User: A phenylalanine at the very start of the target chain sits among the loops of this site on Arabidopsis thaliana thylakoid lumenal 15 kDa protein 1. How does my minibinder meet it?

Target: FKGGGPYGQGVTRGQDLSGKDFSGQTLIRQDFKTSILRQANFKGAKLLGASFFDADLTGADLSEADLRGADFSLANVTKVNLTNANLEGATVTGNTSFKGSNITGADFTDVPLRDDQRVYLCKVADGVNATTGNATRDTLLCN

Starting binder: MYEELMKQFEKAMKAFVTPNDEAFLKELEKLKELIKNLPRREKKMLERFFDDVKQTKQEVKNKSKKEKEEPAKYFMEVFEEMLEDYGLKQ

Co-folded model of the target and the binder:
Amino acid sequence: FKGGGPYGQGVTRGQDLSGKDFSGQTLIRQDFKTSILRQANFKGAKLLGASFFDADLTGADLSEADLRGADFSLANVTKVNLTNANLEGATVTGNTSFKGSNITGADFTDVPLRDDQRVYLCKVADGVNATTGNATRDTLLCN
Amino acid sequence: MYEELMKQFEKAMKAFVTPNDEAFLKELEKLKELIKNLPRREKKMLERFFDDVKQTKQEVKNKSKKEKEEPAKYFMEVFEEMLEDYGLKQ
Repeated sequence: FKGGGPYGQGVTRGQDLSGKDFSGQTLIRQDFKTSILRQANFKGAKLLGASFFDADLTGADLSEADLRGADFSLANVTKVNLTNANLEGATVTGNTSFKGSNITGADFTDVPLRDDQRVYLCKVADGVNATTGNATRDTLLCN
Repeated sequence: MYEELMKQFEKAMKAFVTPNDEAFLKELEKLKELIKNLPRREKKMLERFFDDVKQTKQEVKNKSKKEKEEPAKYFMEVFEEMLEDYGLKQ
């Protein structure tokens, strides 16, 4: 068990955590607000309800992460690996950009999207989430 | 409601550290019943949290009781914080 604990020994809000390895960690409700997380490794992390509000995730690896109910509002989510991530119920307000991100197999069930966000994501959507069994295009309500 | 939820979650964590999955799942079902009338957003987040607890029990099922106490303590802390944020602790 790799519990980072949301209230462990380190502060994660407003920090430069670029390149840091959080893979496989349990980070439920962890506060990453306003942090710089460029190329950080979150592969397979349990990030239920975590906040990435106004964070810079450029180039981060969030593949296979549990991101249910996470907050990406105002975050930079460009060039991010989101393959097989579970984003069910996540928040992406503030025109969060996924440009250049790999969303193959990502699950966007119940993610409120603006029309322009949905149009872009549907252009690049592919695959089926290995954990939920949902096709990415179906979760985005693509035509 | 806070005290009842905390007591029931403690029962679930006592079962979490044992090999008895059936007892653990029964205690989780009681938690799901206790939260059924919470606002939709809070209820859904707690259900997702219970799913994470259940998944972790399977991941650590071959660990000793002492090794299982670490995630159990962590989940107790997270659960208490969630209830505080939802205004249930007074």

Reply: Binder helix 4 lies against that residue, Phe1, and the target's Tyr7, Thr26, Ile28 and Arg29. Helix 3 faces the target's Lys46, Leu48, Arg68 and Glu88. Every structure and outcome here is a prediction model's presumably reasonable estimate, and none is measured.

User: What does Y74H/E81D do as a first step?

Reply: It gives a large predicted loss. Binder Tyr74 originally rests on target Phe1 and hydrogen-bonds to the backbone of Thr26 and Ile28, while binder Glu81 engages target Tyr7 and Arg29. The mutant cannot be placed reliably, and neither mutation can be blamed alone.

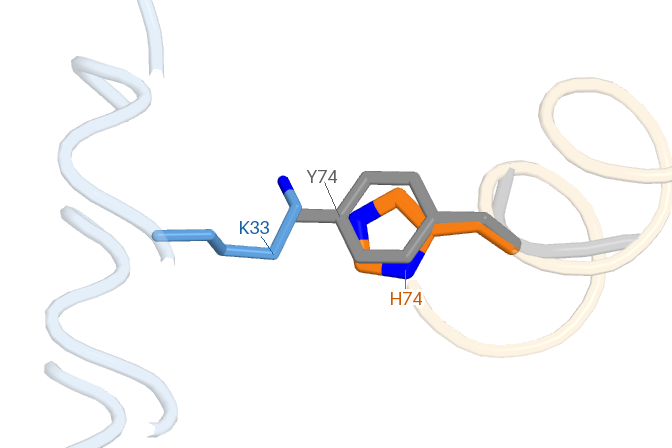
Y74H near target Lys33, with the old binder laid onto the new pose, the old side chain gray, the new one orange and target residues blue. These views use one predicted model apiece and draw its polar contacts as dashes; the text counts only contacts that most of the models share.

User: And M82Q?

Reply: The calculation strongly disfavors it. Both side chains lie against target Arg29, but binder Tyr74 loses its hydrogen bond to target Thr26. A polar amide may suit the arginine's hydrocarbon stem less well than methionine does.

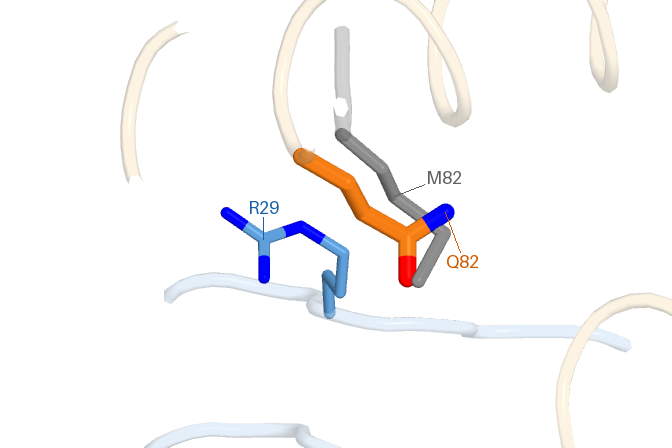
M82Q beside target Arg29.

User: What about Q55Y/E81I?

Reply: This is a large predicted loss. Binder Gln55 only grazes target Lys46, whereas isoleucine cannot reproduce Glu81's salt bridge to target Arg29. With no dependable pose for the mutant, the cause stays open.

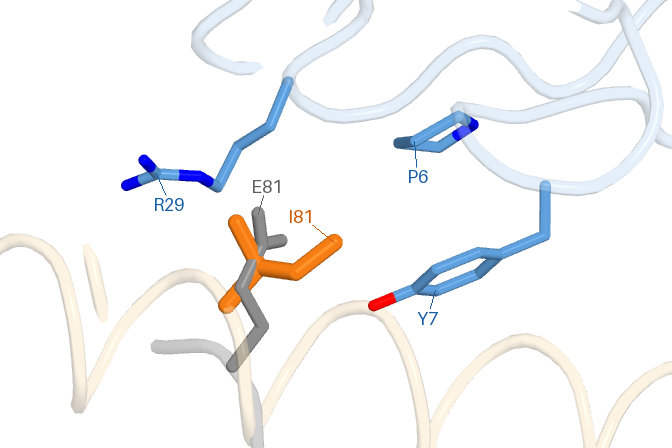
E81I with target Pro6, Tyr7 and Arg29.

User: How does R48Y/P71S/D85Q fare?

Reply: It is disfavored. Binder Tyr48 and Gln85 make hydrogen bonds in place of salt bridges to target Glu88 and Arg29, respectively. Binder Ser71 leaves target Phe1 for Tyr7, and other contacts with Phe1 vanish too, so lost packing may contribute.

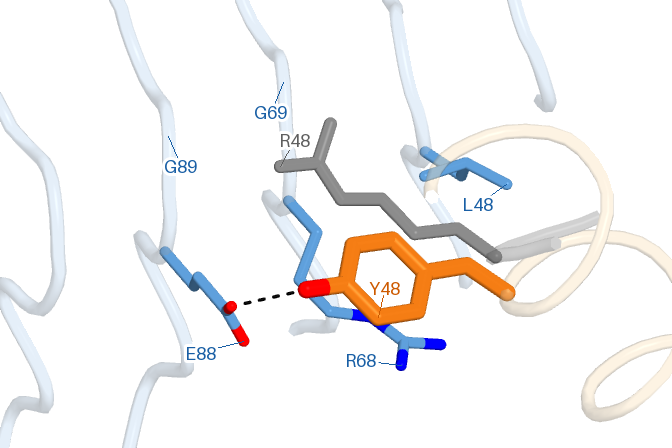
R48Y among target Leu48, Arg68 and Glu88.

User: And P71M/Y74E/E81D?

Reply: A large predicted loss leaves the starting design as the incumbent. These mutations remove the binder's proline and tyrosine rings from target Phe1 and shorten the acid facing target Arg29. The new pose is too uncertain to interpret.

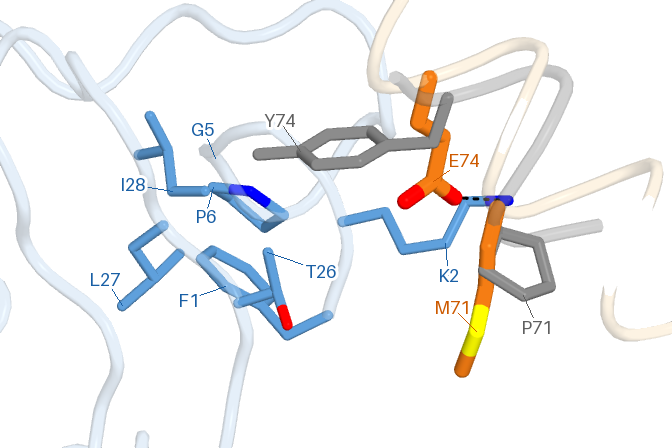
Y74E and P71M near target Phe1, Thr26 and Ile28.

User: What happens with R41K/R48W/E81D?

Reply: The calculation favors it, and it becomes the incumbent. Binder Trp48 gives up arginine's salt bridge but lies across target Leu48, Arg68 and Glu88, a surface that plausibly suits a broad ring. Binder Asp81 keeps the bridge to target Arg29 while releasing Tyr7, and binder position 41 has no lasting contact either way. This step cannot divide the credit.

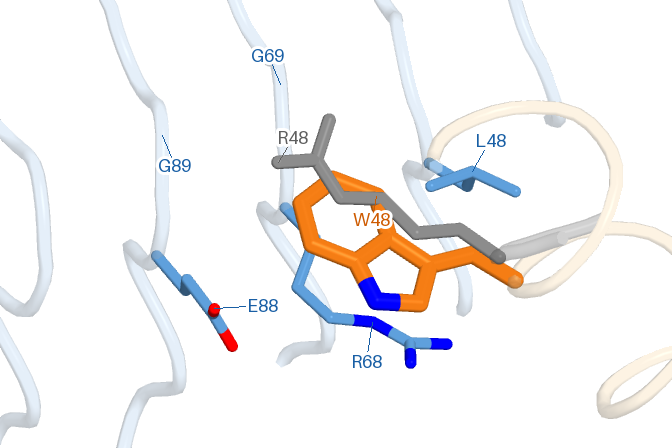
R48W with target Leu48, Arg68 and Glu88.

User: What does V78I do on that background?

Reply: The prediction is essentially unchanged, so Val78 stays. The larger binder side chain shifts from target Ile28 to Tyr7, apparently trading one contact for a comparable one.

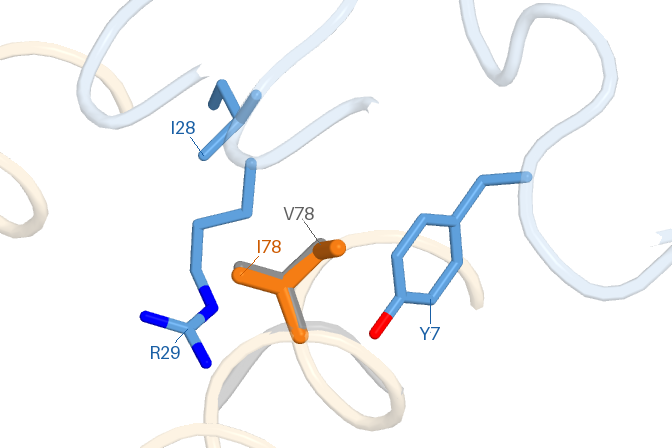
V78I near target Tyr7, Ile28 and Arg29.

User: And D52A?

Reply: It brings a predicted gain and is carried forward. Binder Asp52 pairs with target Arg68 but also sits close to the negative Asp66. Alanine touches target Leu48 instead, while binder Asp51 takes up the bridge to Arg68. Relief of charge repulsion is a likely explanation.

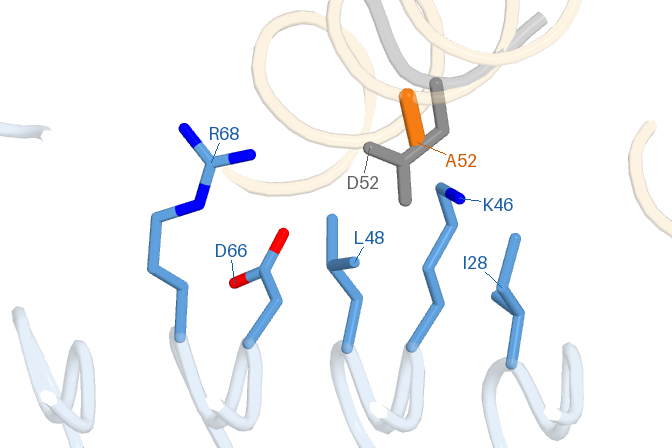
D52A among target Leu48, Asp66 and Arg68.

User: How about M45H/M82Q?

Reply: The pair is disfavored. Binder Met45 covers target Gly49 and Gly69, where histidine finds no stable contact. Binder Gln82 still meets target Arg29, but that mutation was costly alone, so histidine's share is unclear.

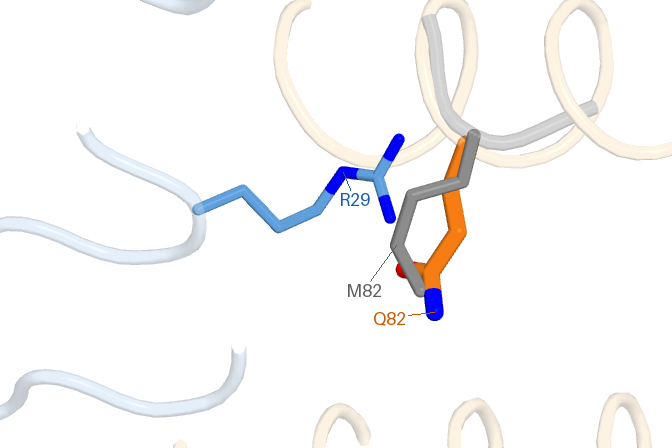
M82Q next to target Arg29.

User: What does W48N do?

Reply: The result is a predicted loss. Binder Asn48 still touches target Leu48 and adds a hydrogen bond to Arg68, but lacks tryptophan's reach to Gly69 and Glu88. Coverage seems to matter more here than that extra bond.

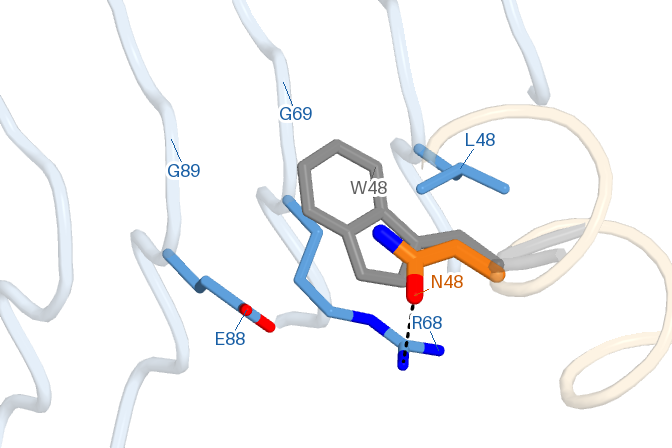
W48N with target Leu48, Arg68, Gly69 and Glu88.

User: And M45Q/W48Y/Y74K?

Reply: This step is heavily disfavored. Binder Gln45 only brushes target Gly49 and Gly69, and binder Tyr48 hydrogen-bonds to target Glu88 but misses Gly69. Binder Lys74 turns to target Tyr7 and Gln30, abandoning tyrosine's seat among Phe1, Gly4, Thr26 and Ile28. Any of these could contribute.

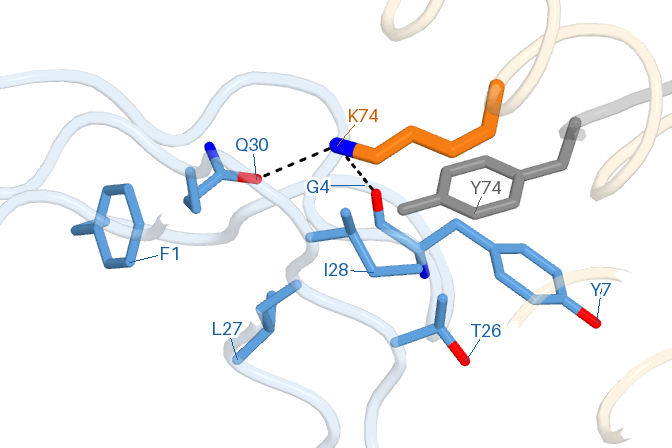
Y74K among target Phe1, Tyr7, Thr26, Ile28 and Gln30.

User: What comes of E59Q/P71L/M82W?

Reply: It produces a large predicted loss. Binder Gln59 reduces a salt bridge with target Lys46 to a hydrogen bond, while binder Leu71 stays on target Phe1. Binder Trp82 spreads from target Arg29 onto Ile28 and Leu48, yet the binder's Met45, Trp48 and Ala52 each lose a contact. The added bulk may disturb helix 3.

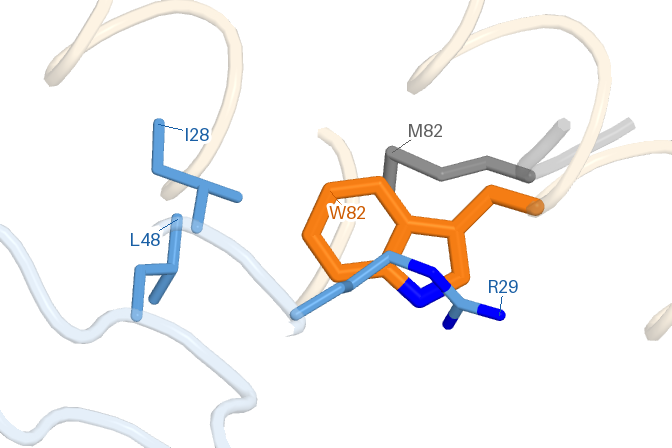
M82W with target Ile28, Arg29 and Leu48.

User: And A52L/D81W?

Reply: A slight predicted gain makes this the incumbent. Binder Leu52 reaches beyond target Leu48 to Ile28 and Lys46, plausibly filling space without restoring a charge near Asp66. Binder Trp81 exchanges a salt bridge for packing against target Pro6 and Arg29. The binder's Tyr74 and Phe75 also settle onto target Ile28.

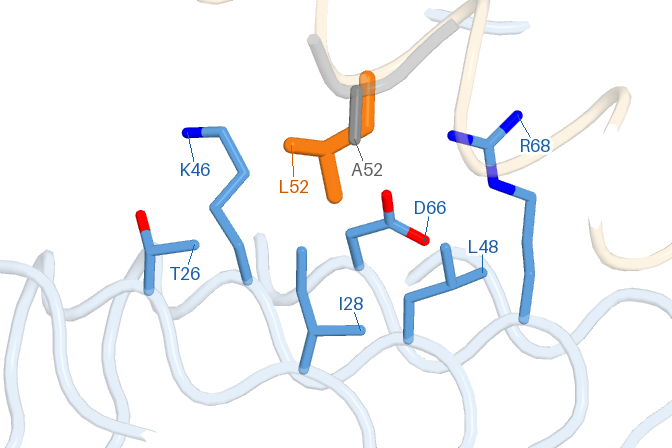
A52L among target Ile28, Lys46, Leu48 and Asp66.

User: How does L52F/Y74R/D85R turn out?

Reply: It is strongly disfavored by the calculation, with no trustworthy pose. The binder loses Tyr74's ring, enlarges position 52, and turns Asp85, a partner of target Arg29, into a like charge. Each is a possible cause.

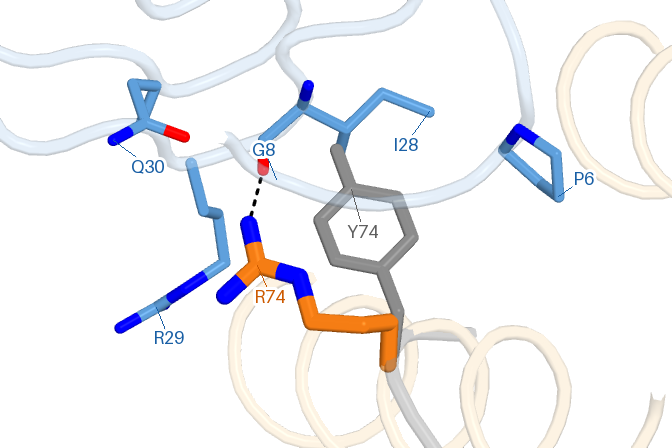
Y74R near target Pro6, Ile28 and Arg29, with the old binder laid onto the new pose.

User: What about Y74S/W81I/M82W?

Reply: The predicted loss is large. Binder Ser74 retains contact with target Phe1 but none of tyrosine's backbone hydrogen bonds. Binder Ile81 moves from target Pro6 and Arg29 to Tyr7, and binder Trp82 adds packing on target Ile28 and Leu48, apparently without compensating.

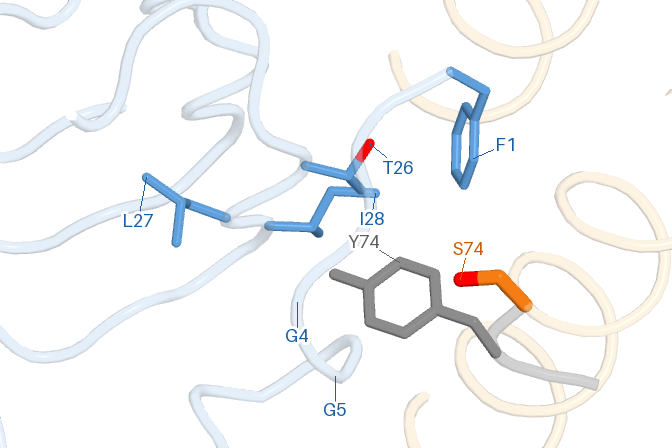
Y74S with target Phe1, Gly4, Thr26 and Ile28.

User: And W81D?

Reply: It comes out about level, so the incumbent keeps Trp81. Aspartate gives up target Pro6, touches Phe1 and restores the salt bridge to Arg29. Since binder Leu52 remains, this suggests that leucine supplies the slight gain of A52L/D81W.

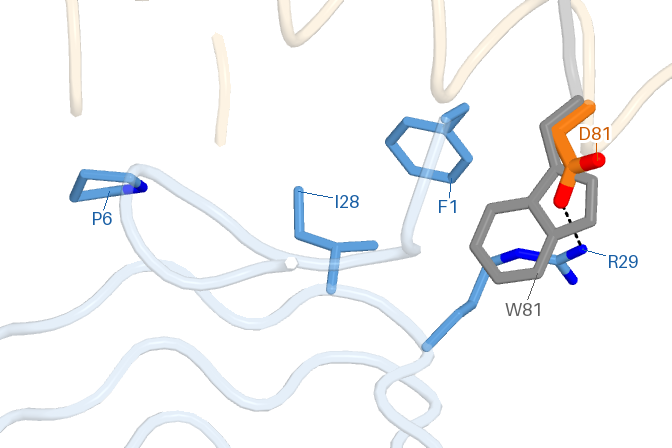
W81D near target Phe1, Pro6 and Arg29.

User: What does W48L/P71V do?

Reply: The calculation disfavors it sharply. Leucine at binder position 48 keeps target Leu48 and Arg68 but loses Gly69, Glu88 and Gly89. Binder Val71 still meets target Phe1, though binder Tyr74 no longer does. The reduced coverage echoes W48N, but replacing the proline may also matter.

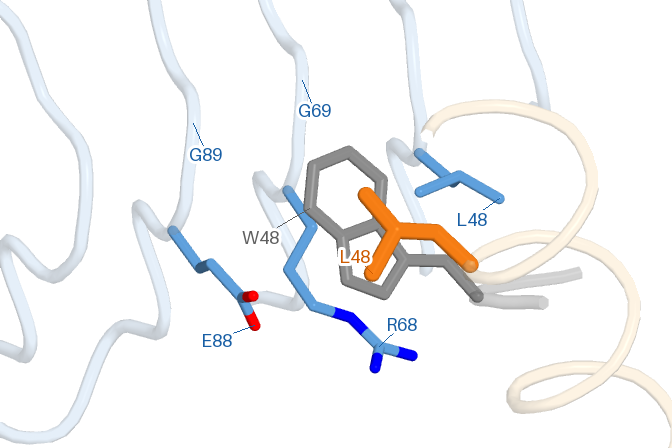
W48L with target Leu48, Arg68, Gly69, Glu88 and Gly89.

User: Which design comes out best overall?

Reply: The one carrying R41K/R48W/D52L/E81W, a large predicted gain over the start, with a confidently modelled interface.

Final binder: MYEELMKQFEKAMKAFVTPNDEAFLKELEKLKELIKNLPRKEKKMLEWFFDLVKQTKQEVKNKSKKEKEEPAKYFMEVFEWMLEDYGLKQ

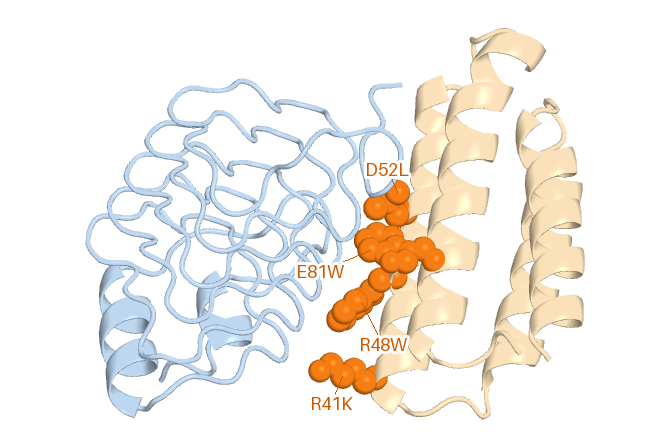
The final complex, with the target pale blue, the binder pale orange and side chains that differ from the start as orange spheres.

User: So what does this target want from a binder?

Reply: On helix 3, the predictions favor a broad ring at position 48, with tryptophan spanning target Leu48, Arg68, Gly69, Glu88 and Gly89. They favor a nonpolar residue at binder position 52, with leucine probably a little ahead of alanine. Around these, the binder's Lys44, Asp51 and Glu59 pair with target Glu88, Arg68 and Lys46, respectively.

On helix 4, they favor keeping Tyr74, which rests on target Phe1 and hydrogen-bonds to the backbone of Gly4, Thr26 and Ile28. Every variant replacing it is a large predicted loss, although all carry other mutations. Binder Met82 is preferred against target Arg29, and the case for binder Pro71 and Asp85 rests on combined changes. Binder position 81 accepts either tryptophan or aspartate.

The changes to avoid, by these predictions, are a small side chain at binder position 48, an acid at 52 beside target Asp66, glutamine at 82, and probably any loss of Tyr74.